Trying swaps in an antibody Fv against a LytTR family protein

The target was a LytTR family DNA-binding domain-containing protein from Eubacteriales, or possibly one domain of it.

Target sequence: MQTGFGSFFENDLCLPAHKFPINVNRTIILLDIRQIVYIETCCRSCIIHTVSRDYTENQLLGEYEKRLSSCGFYRIHKSYLINLNYISEMFPWANNSMAVKMQGFEKEILPVGREKIKQFKQIIGV

Starting Fv, numbered sequentially along each chain: VH: EVQLQQSGAELVKPGASVKLSCTSSGFTSTKALIQWVKQRPEEGLEWIGRIDRVLDDIKYDPKFQGKATITVDTSSNTAYLQLNSLTSEDTALYYCTRMEYENGQQYEYWGQGTLVTVSA VL: DIQMTQSPASLSASVGETVTITCRASGNIEGWLSWFQQKQGKSPQLLVYSASNLADGVPSRFSGSGSGTQYSLKINSLQPEDFGTYYCQHNYDDPWTFGGGTKLEIK

Every structure and every effect on binding here was computed, so each is a model's plausible guess and none is a measurement.

The first trial put leucine in place of VH Val54 and serine in place of VL Trp96. The valine had packed on the target's Trp93, Ile109 and Pro111, while the tryptophan had rested on the target's Ala94 and Asn95 and hydrogen-bonded to the latter. Predicted affinity fell, and the starting design remained the running best. The leucine kept the valine's partners and added Leu110, but the serine only grazed Asn95, and hydrogen bonds to the target's Tyr80, Trp93 and Lys107 disappeared elsewhere. Losing a large ring was a plausible cause, though the two swaps could not be judged separately.

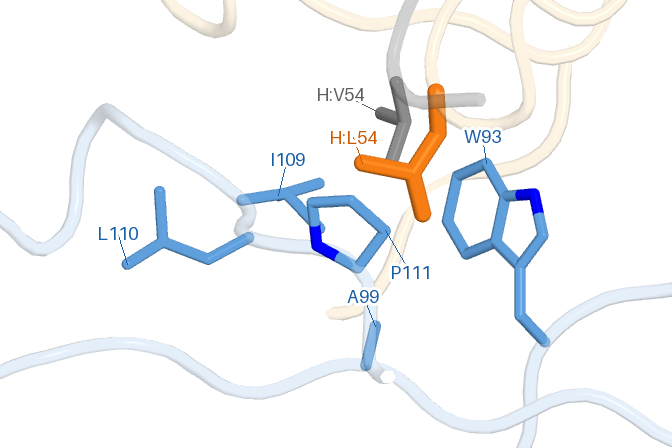
Leucine in place of VH Val54, with the old side chain in gray, the new one in orange and target residues, including Trp93, Ile109, Leu110 and Pro111, in blue. Each close-up shows one of several predicted models, with close polar atoms joined by dashes; the text goes by what most predictions agree on, which may be fewer bonds.

Next came serine in place of VH Ala32, a CDR-H1 residue with no steady contact with the target. Predicted affinity held level, and the swap was not kept. The serine made no steady contact either, so its hydroxyl apparently had nothing to offer the interface.

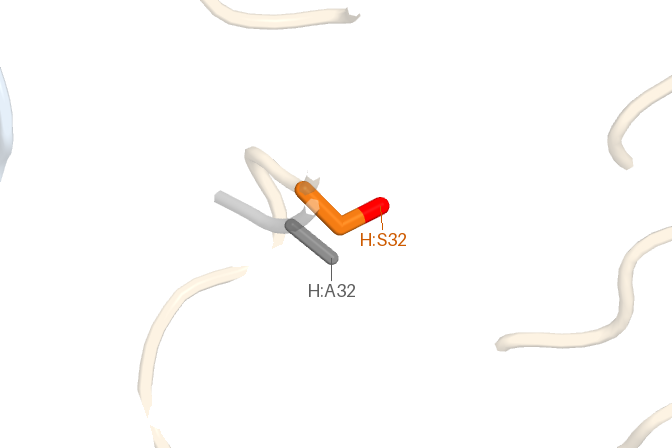
Serine in place of VH Ala32, with no target residue near enough to be drawn.

One position along, the third trial put isoleucine in place of VH Leu33, which packed on the target's Trp93. It came out behind the running best in the prediction and was dropped. The isoleucine still lay against Trp93, and VH Ser29 even gained a hydrogen bond to the backbone of the target's Lys107, so the contacts did not explain the loss.

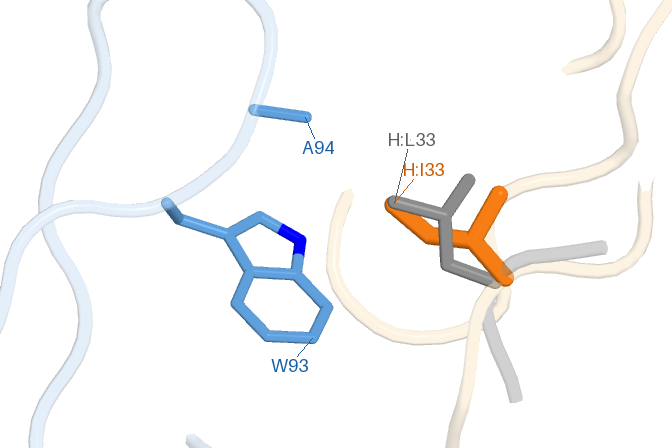
Isoleucine in place of VH Leu33, beside the target's Trp93 and Ala94.

Isoleucine was then tried in place of VH Thr28, a CDR-H1 residue that just brushed the target's Lys107. The design ranked about level with the running best, which stayed in place. The isoleucine packed on Lys107, and VH Tyr101 picked up packing on the target's Lys101. A lysine's long carbon chain can serve as a greasy surface, but covering this one seemed to be worth little.

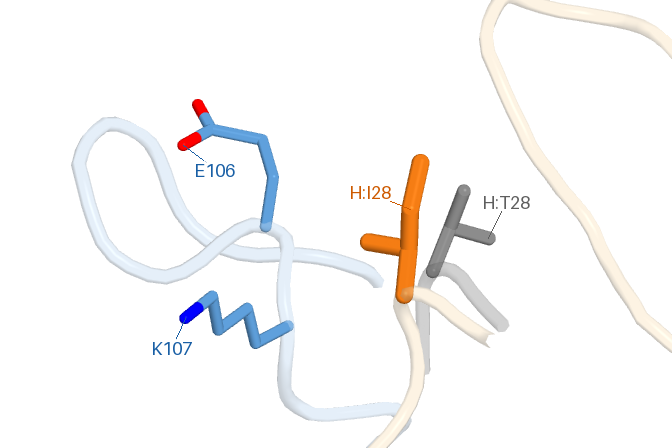
Isoleucine in place of VH Thr28, near the target's Glu106 and Lys107.

The fifth trial put isoleucine in place of VH Val54, the CDR-H2 residue lying on the target's Trp93, Ile109 and Pro111. Predicted affinity was essentially unchanged, and valine stayed. The isoleucine touched the same residues, suggesting that valine already covered this hydrophobic patch adequately. Nearby, CDR-H1 traded contacts: VH Thr30 lost its hydrogen bonds, while others appeared, including a salt bridge from VH Lys31 to the target's Glu40.

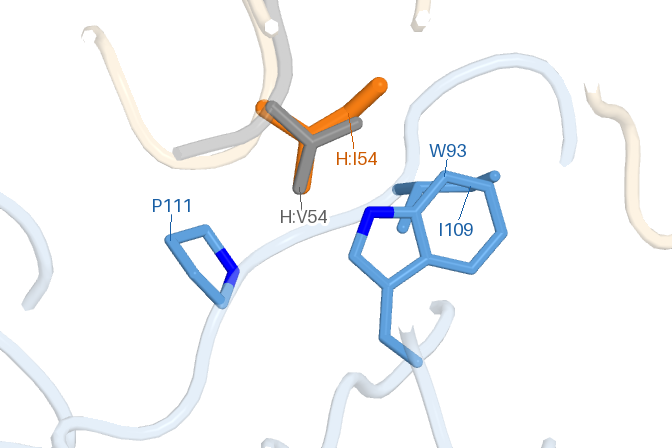
Isoleucine in place of VH Val54, with the target's Trp93, Ile109 and Pro111.

In CDR-L3, lysine went in place of VL Asn91, which packed on the target's Ala94 and shared a backbone hydrogen bond with its Asn95. The swap was predicted to weaken binding and was discarded. The backbone bond survived, but the packing on Ala94 did not, and VL Trp32 moved its hydrogen bond from the backbone of the target's Trp93 to Asn96. A long, charged side chain probably fitted poorly against this small, uncharged part of the target.

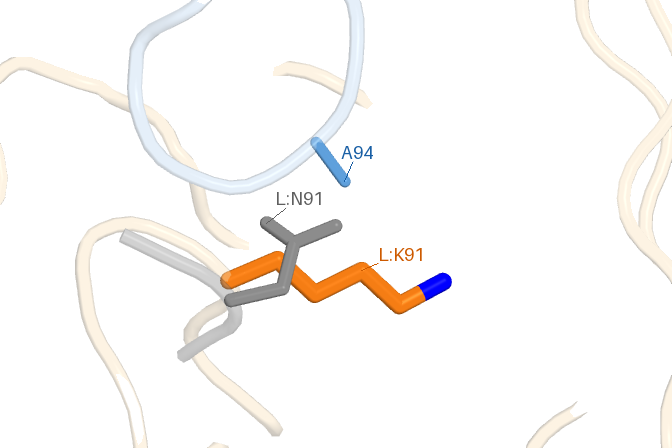
Lysine in place of VL Asn91, next to the target's Ala94.

The seventh trial put phenylalanine in place of VL Trp96, the CDR-L3 residue that packed on the target's Ala94 and Asn95 and hydrogen-bonded to Asn95. Predicted affinity rose, making this the running best. Phenylalanine kept the packing on both residues without the hydrogen bond. Elsewhere, VH Ser29 bonded to the backbone of the target's Lys107 and VH Leu55 reached Asn95, while VH Leu33 loosened from Trp93 and VL Trp32 from Ala94. Taken with the earlier serine, this suggested that the position needed a ring for packing more than a hydrogen bond donor, and that the smaller ring fitted better.

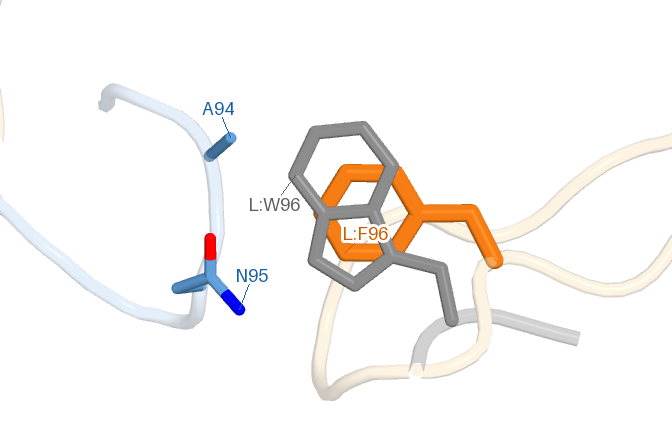
Phenylalanine in place of VL Trp96, with the target's Ala94 and Asn95.

On that design, phenylalanine was tried in place of VH Tyr101 in CDR-H3. The tyrosine now hydrogen-bonded to the target's Glu89, packed on Glu89 and Phe91, and made a backbone hydrogen bond with Lys101. The prediction hardly moved, so the swap was left out. Phenylalanine kept everything except the bond to Glu89, and the backbone of VH Asn103 bonded to that glutamate instead. Either the hydroxyl mattered little or the new bond made up for it.

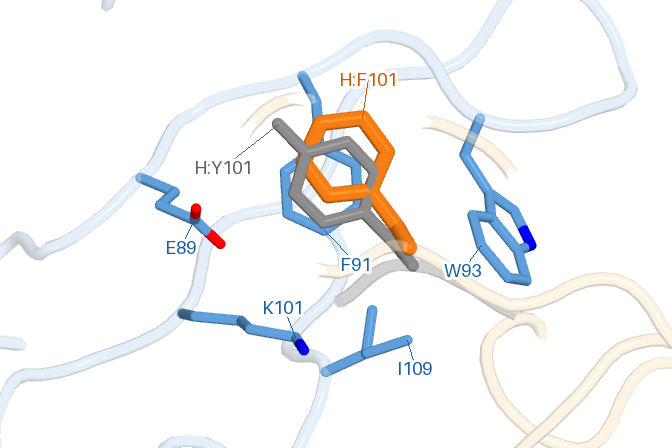
Phenylalanine in place of VH Tyr101, among target residues including Glu89, Phe91 and Lys101.

The ninth trial combined isoleucine in place of VH Leu33 with histidine in place of VH Tyr101. By now the leucine only skimmed the target's Trp93 and Ala94, while the tyrosine engaged Glu89, Phe91 and Lys101 as before. The pair came out ahead in the prediction, and both swaps entered the running best. Isoleucine restored packing on Trp93. Histidine no longer packed on Glu89 but still hydrogen-bonded to it, and kept the Phe91 and Lys101 contacts. VH Lys31 settled onto the target's Glu108 and Ile109, while VH Thr30 lost its bond to Glu108. A compact polar ring may have suited a spot between an acid and an aromatic residue, but this trial alone could not divide the credit.

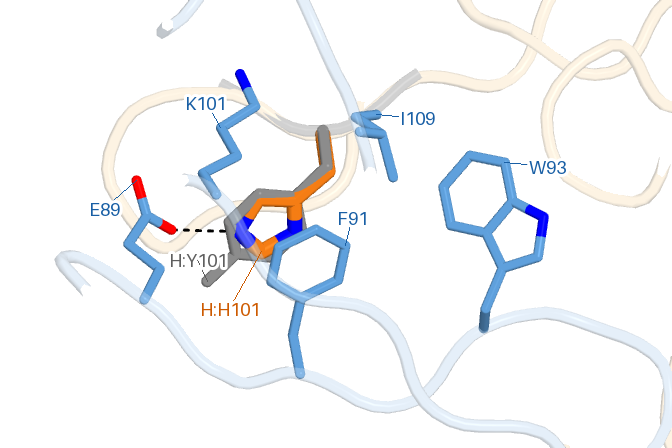
Histidine in place of VH Tyr101, among target residues including Glu89, Phe91 and Lys101.

Two light chain swaps followed: asparagine in place of VL Ser50 and phenylalanine in place of VL Tyr92. The serine, in CDR-L2, had scarcely reached the target's Pro92. The tyrosine had packed on the target's Asn96 and bonded to it both backbone to backbone and through its side chain. Predicted affinity stayed about the same, and neither swap was kept. Asparagine packed on Pro92, and phenylalanine retained the packing and backbone bond with Asn96 but lost the other bond. A gain and a loss may have cancelled, or both may have been minor.

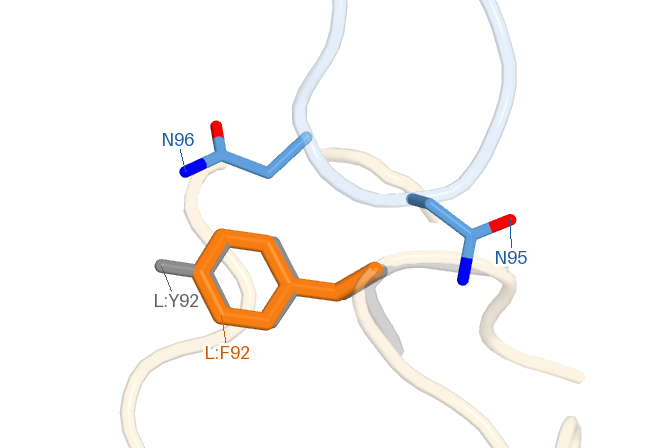
Phenylalanine in place of VL Tyr92, beside the target's Asn95 and Asn96.

Back in CDR-H3, aspartate went in place of VH Glu102, which made only glancing contact with the target's Lys101. This ranked alongside the running best without displacing it. The shorter acid formed a salt bridge with Lys101, and VH Thr30 regained its bond to the target's Glu108. Salt bridges on a protein surface often repay little more than the cost of shedding water, which may have been the case here.

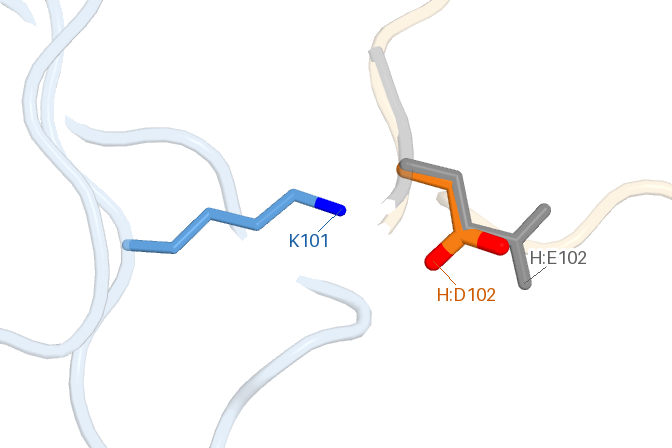
Aspartate in place of VH Glu102, with the target's Lys101.

The twelfth trial put glutamate in place of VH His101, which bonded to the target's Glu89, packed on Phe91 and held Lys101 by a backbone hydrogen bond. Predicted affinity fell sharply, and histidine stayed. The glutamate kept the Phe91 and backbone contacts and added a salt bridge with Lys101, but it brought a negative charge close to Glu89. That repulsion, perhaps along with the loss of a ring, likely outweighed the new bridge. VL Tyr92 also lost a hydrogen bond to the target's Asn96.

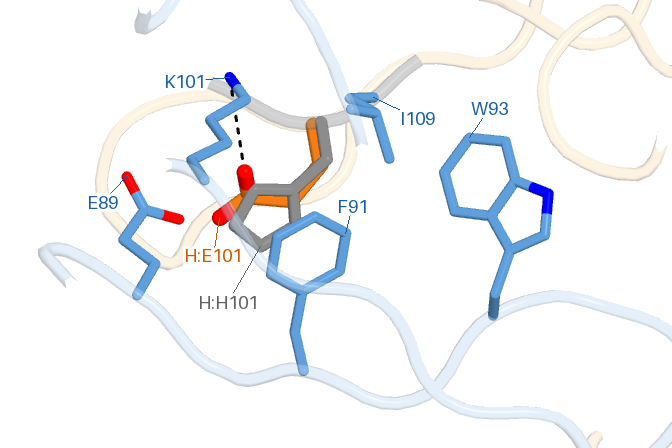
Glutamate in place of VH His101, among target residues including Glu89, Phe91 and Lys101.

Isoleucine was next tried in place of VH Lys31, the CDR-H1 residue packed on the target's Glu108 and Ile109. The design ranked lower and was set aside. Isoleucine found no steady contact, and VH Ser29 lost its bond to the backbone of the target's Lys107, although VH Thr30 and Ala32 picked up contacts. Lysine's reach, and possibly its positive charge near Glu108, seemed to suit this loop better than a short, branched side chain.

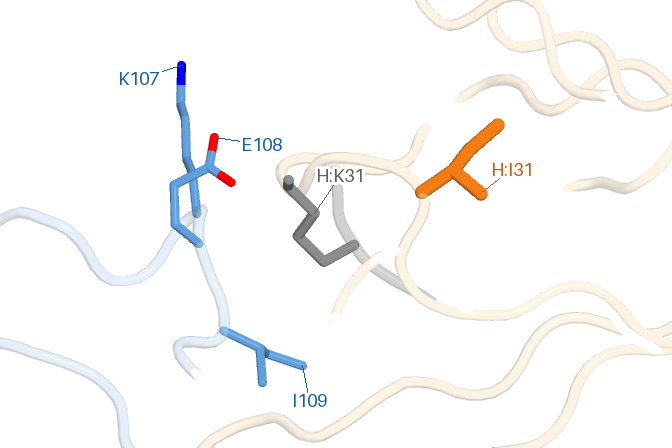
Isoleucine in place of VH Lys31, near the target's Lys107, Glu108 and Ile109.

The fourteenth trial put tyrosine back in place of VH His101, the residue contacting the target's Glu89, Phe91 and Lys101, while leaving VH Ile33 in place. Predicted affinity was lower, so the running best kept its histidine. This isolated half of the earlier double swap and showed that histidine contributed, at least alongside Ile33. Tyrosine made the same contacts, so they did not explain the preference; histidine's smaller size or its ability to take a positive charge near Glu89 were possible reasons.

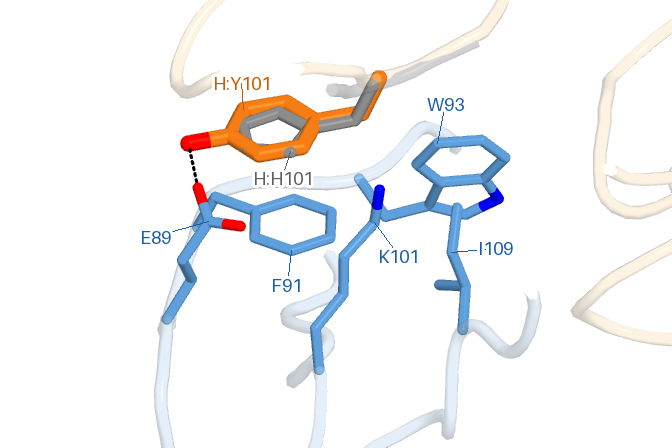
Tyrosine in place of VH His101, among target residues including Glu89, Phe91 and Lys101.

Then phenylalanine went in place of VH Leu55, a CDR-H2 residue that packed only on the target's Trp93. The swap was predicted to strengthen binding and joined the running best. The ring stayed on Trp93 and extended to Ser97, Pro111 and Val112, while VH Lys31 lost its packing on the target's Glu108. The larger, flat side chain probably covered mostly hydrophobic surface that leucine had left open.

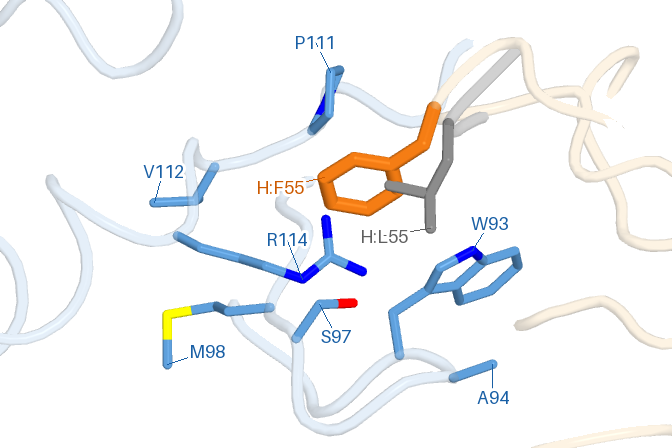
Phenylalanine in place of VH Leu55, with target residues including Trp93, Ser97, Pro111 and Val112.

That design was the best overall, carrying VH Ile33, Phe55 and His101 together with VL Phe96. It ranked far higher than the start in the prediction, and its interface was modelled with confidence.

Final sequence: VH: EVQLQQSGAELVKPGASVKLSCTSSGFTSTKAIIQWVKQRPEEGLEWIGRIDRVFDDIKYDPKFQGKATITVDTSSNTAYLQLNSLTSEDTALYYCTRMEHENGQQYEYWGQGTLVTVSA VL: DIQMTQSPASLSASVGETVTITCRASGNIEGWLSWFQQKQGKSPQLLVYSASNLADGVPSRFSGSGSGTQYSLKINSLQPEDFGTYYCQHNYDDPFTFGGGTKLEIK

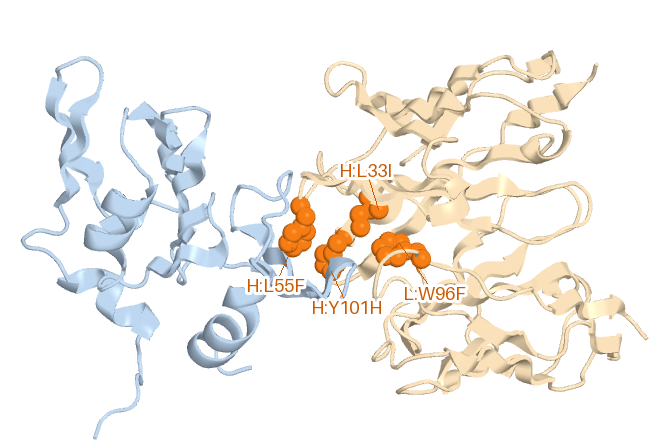
The whole final complex, with the target in pale blue, the binder in pale orange and the side chains that differ from the start as orange spheres.

The predictions favored a binder built around the target's Trp93, with hydrophobic side chains at VH 33, 54, 55 and 99 and a hydrogen bond from VH Asp52. Valine or isoleucine served at VH 54, and phenylalanine at VH 55 extended the cover toward the target's Pro111 and Val112. Isoleucine at VH 33 was never shown to help by itself. Beside the target's Glu89 and Phe91, the preferred residue at VH 101 was histidine.

Along the target's stretch from Pro92 to Asn96, the favored design had phenylalanine at VL 96, packing from VL Trp32, backbone bonds from VL Asn91 and Tyr92, and hydrogen bonds to Asn95 from VH Arg50 and VL Asp94. VH Ser29 and Thr30 held the backbone of the target's Lys107.

Above all, the predictions argued against an acid at VH 101, next to the target's Glu89. They also disfavored lysine at VL 91, isoleucine at VH 31 and, less certainly, a side chain as small as serine at VL 96. Extra contacts with the target's Lys101 and Lys107, from VH 102 and 28, brought no clear predicted gain.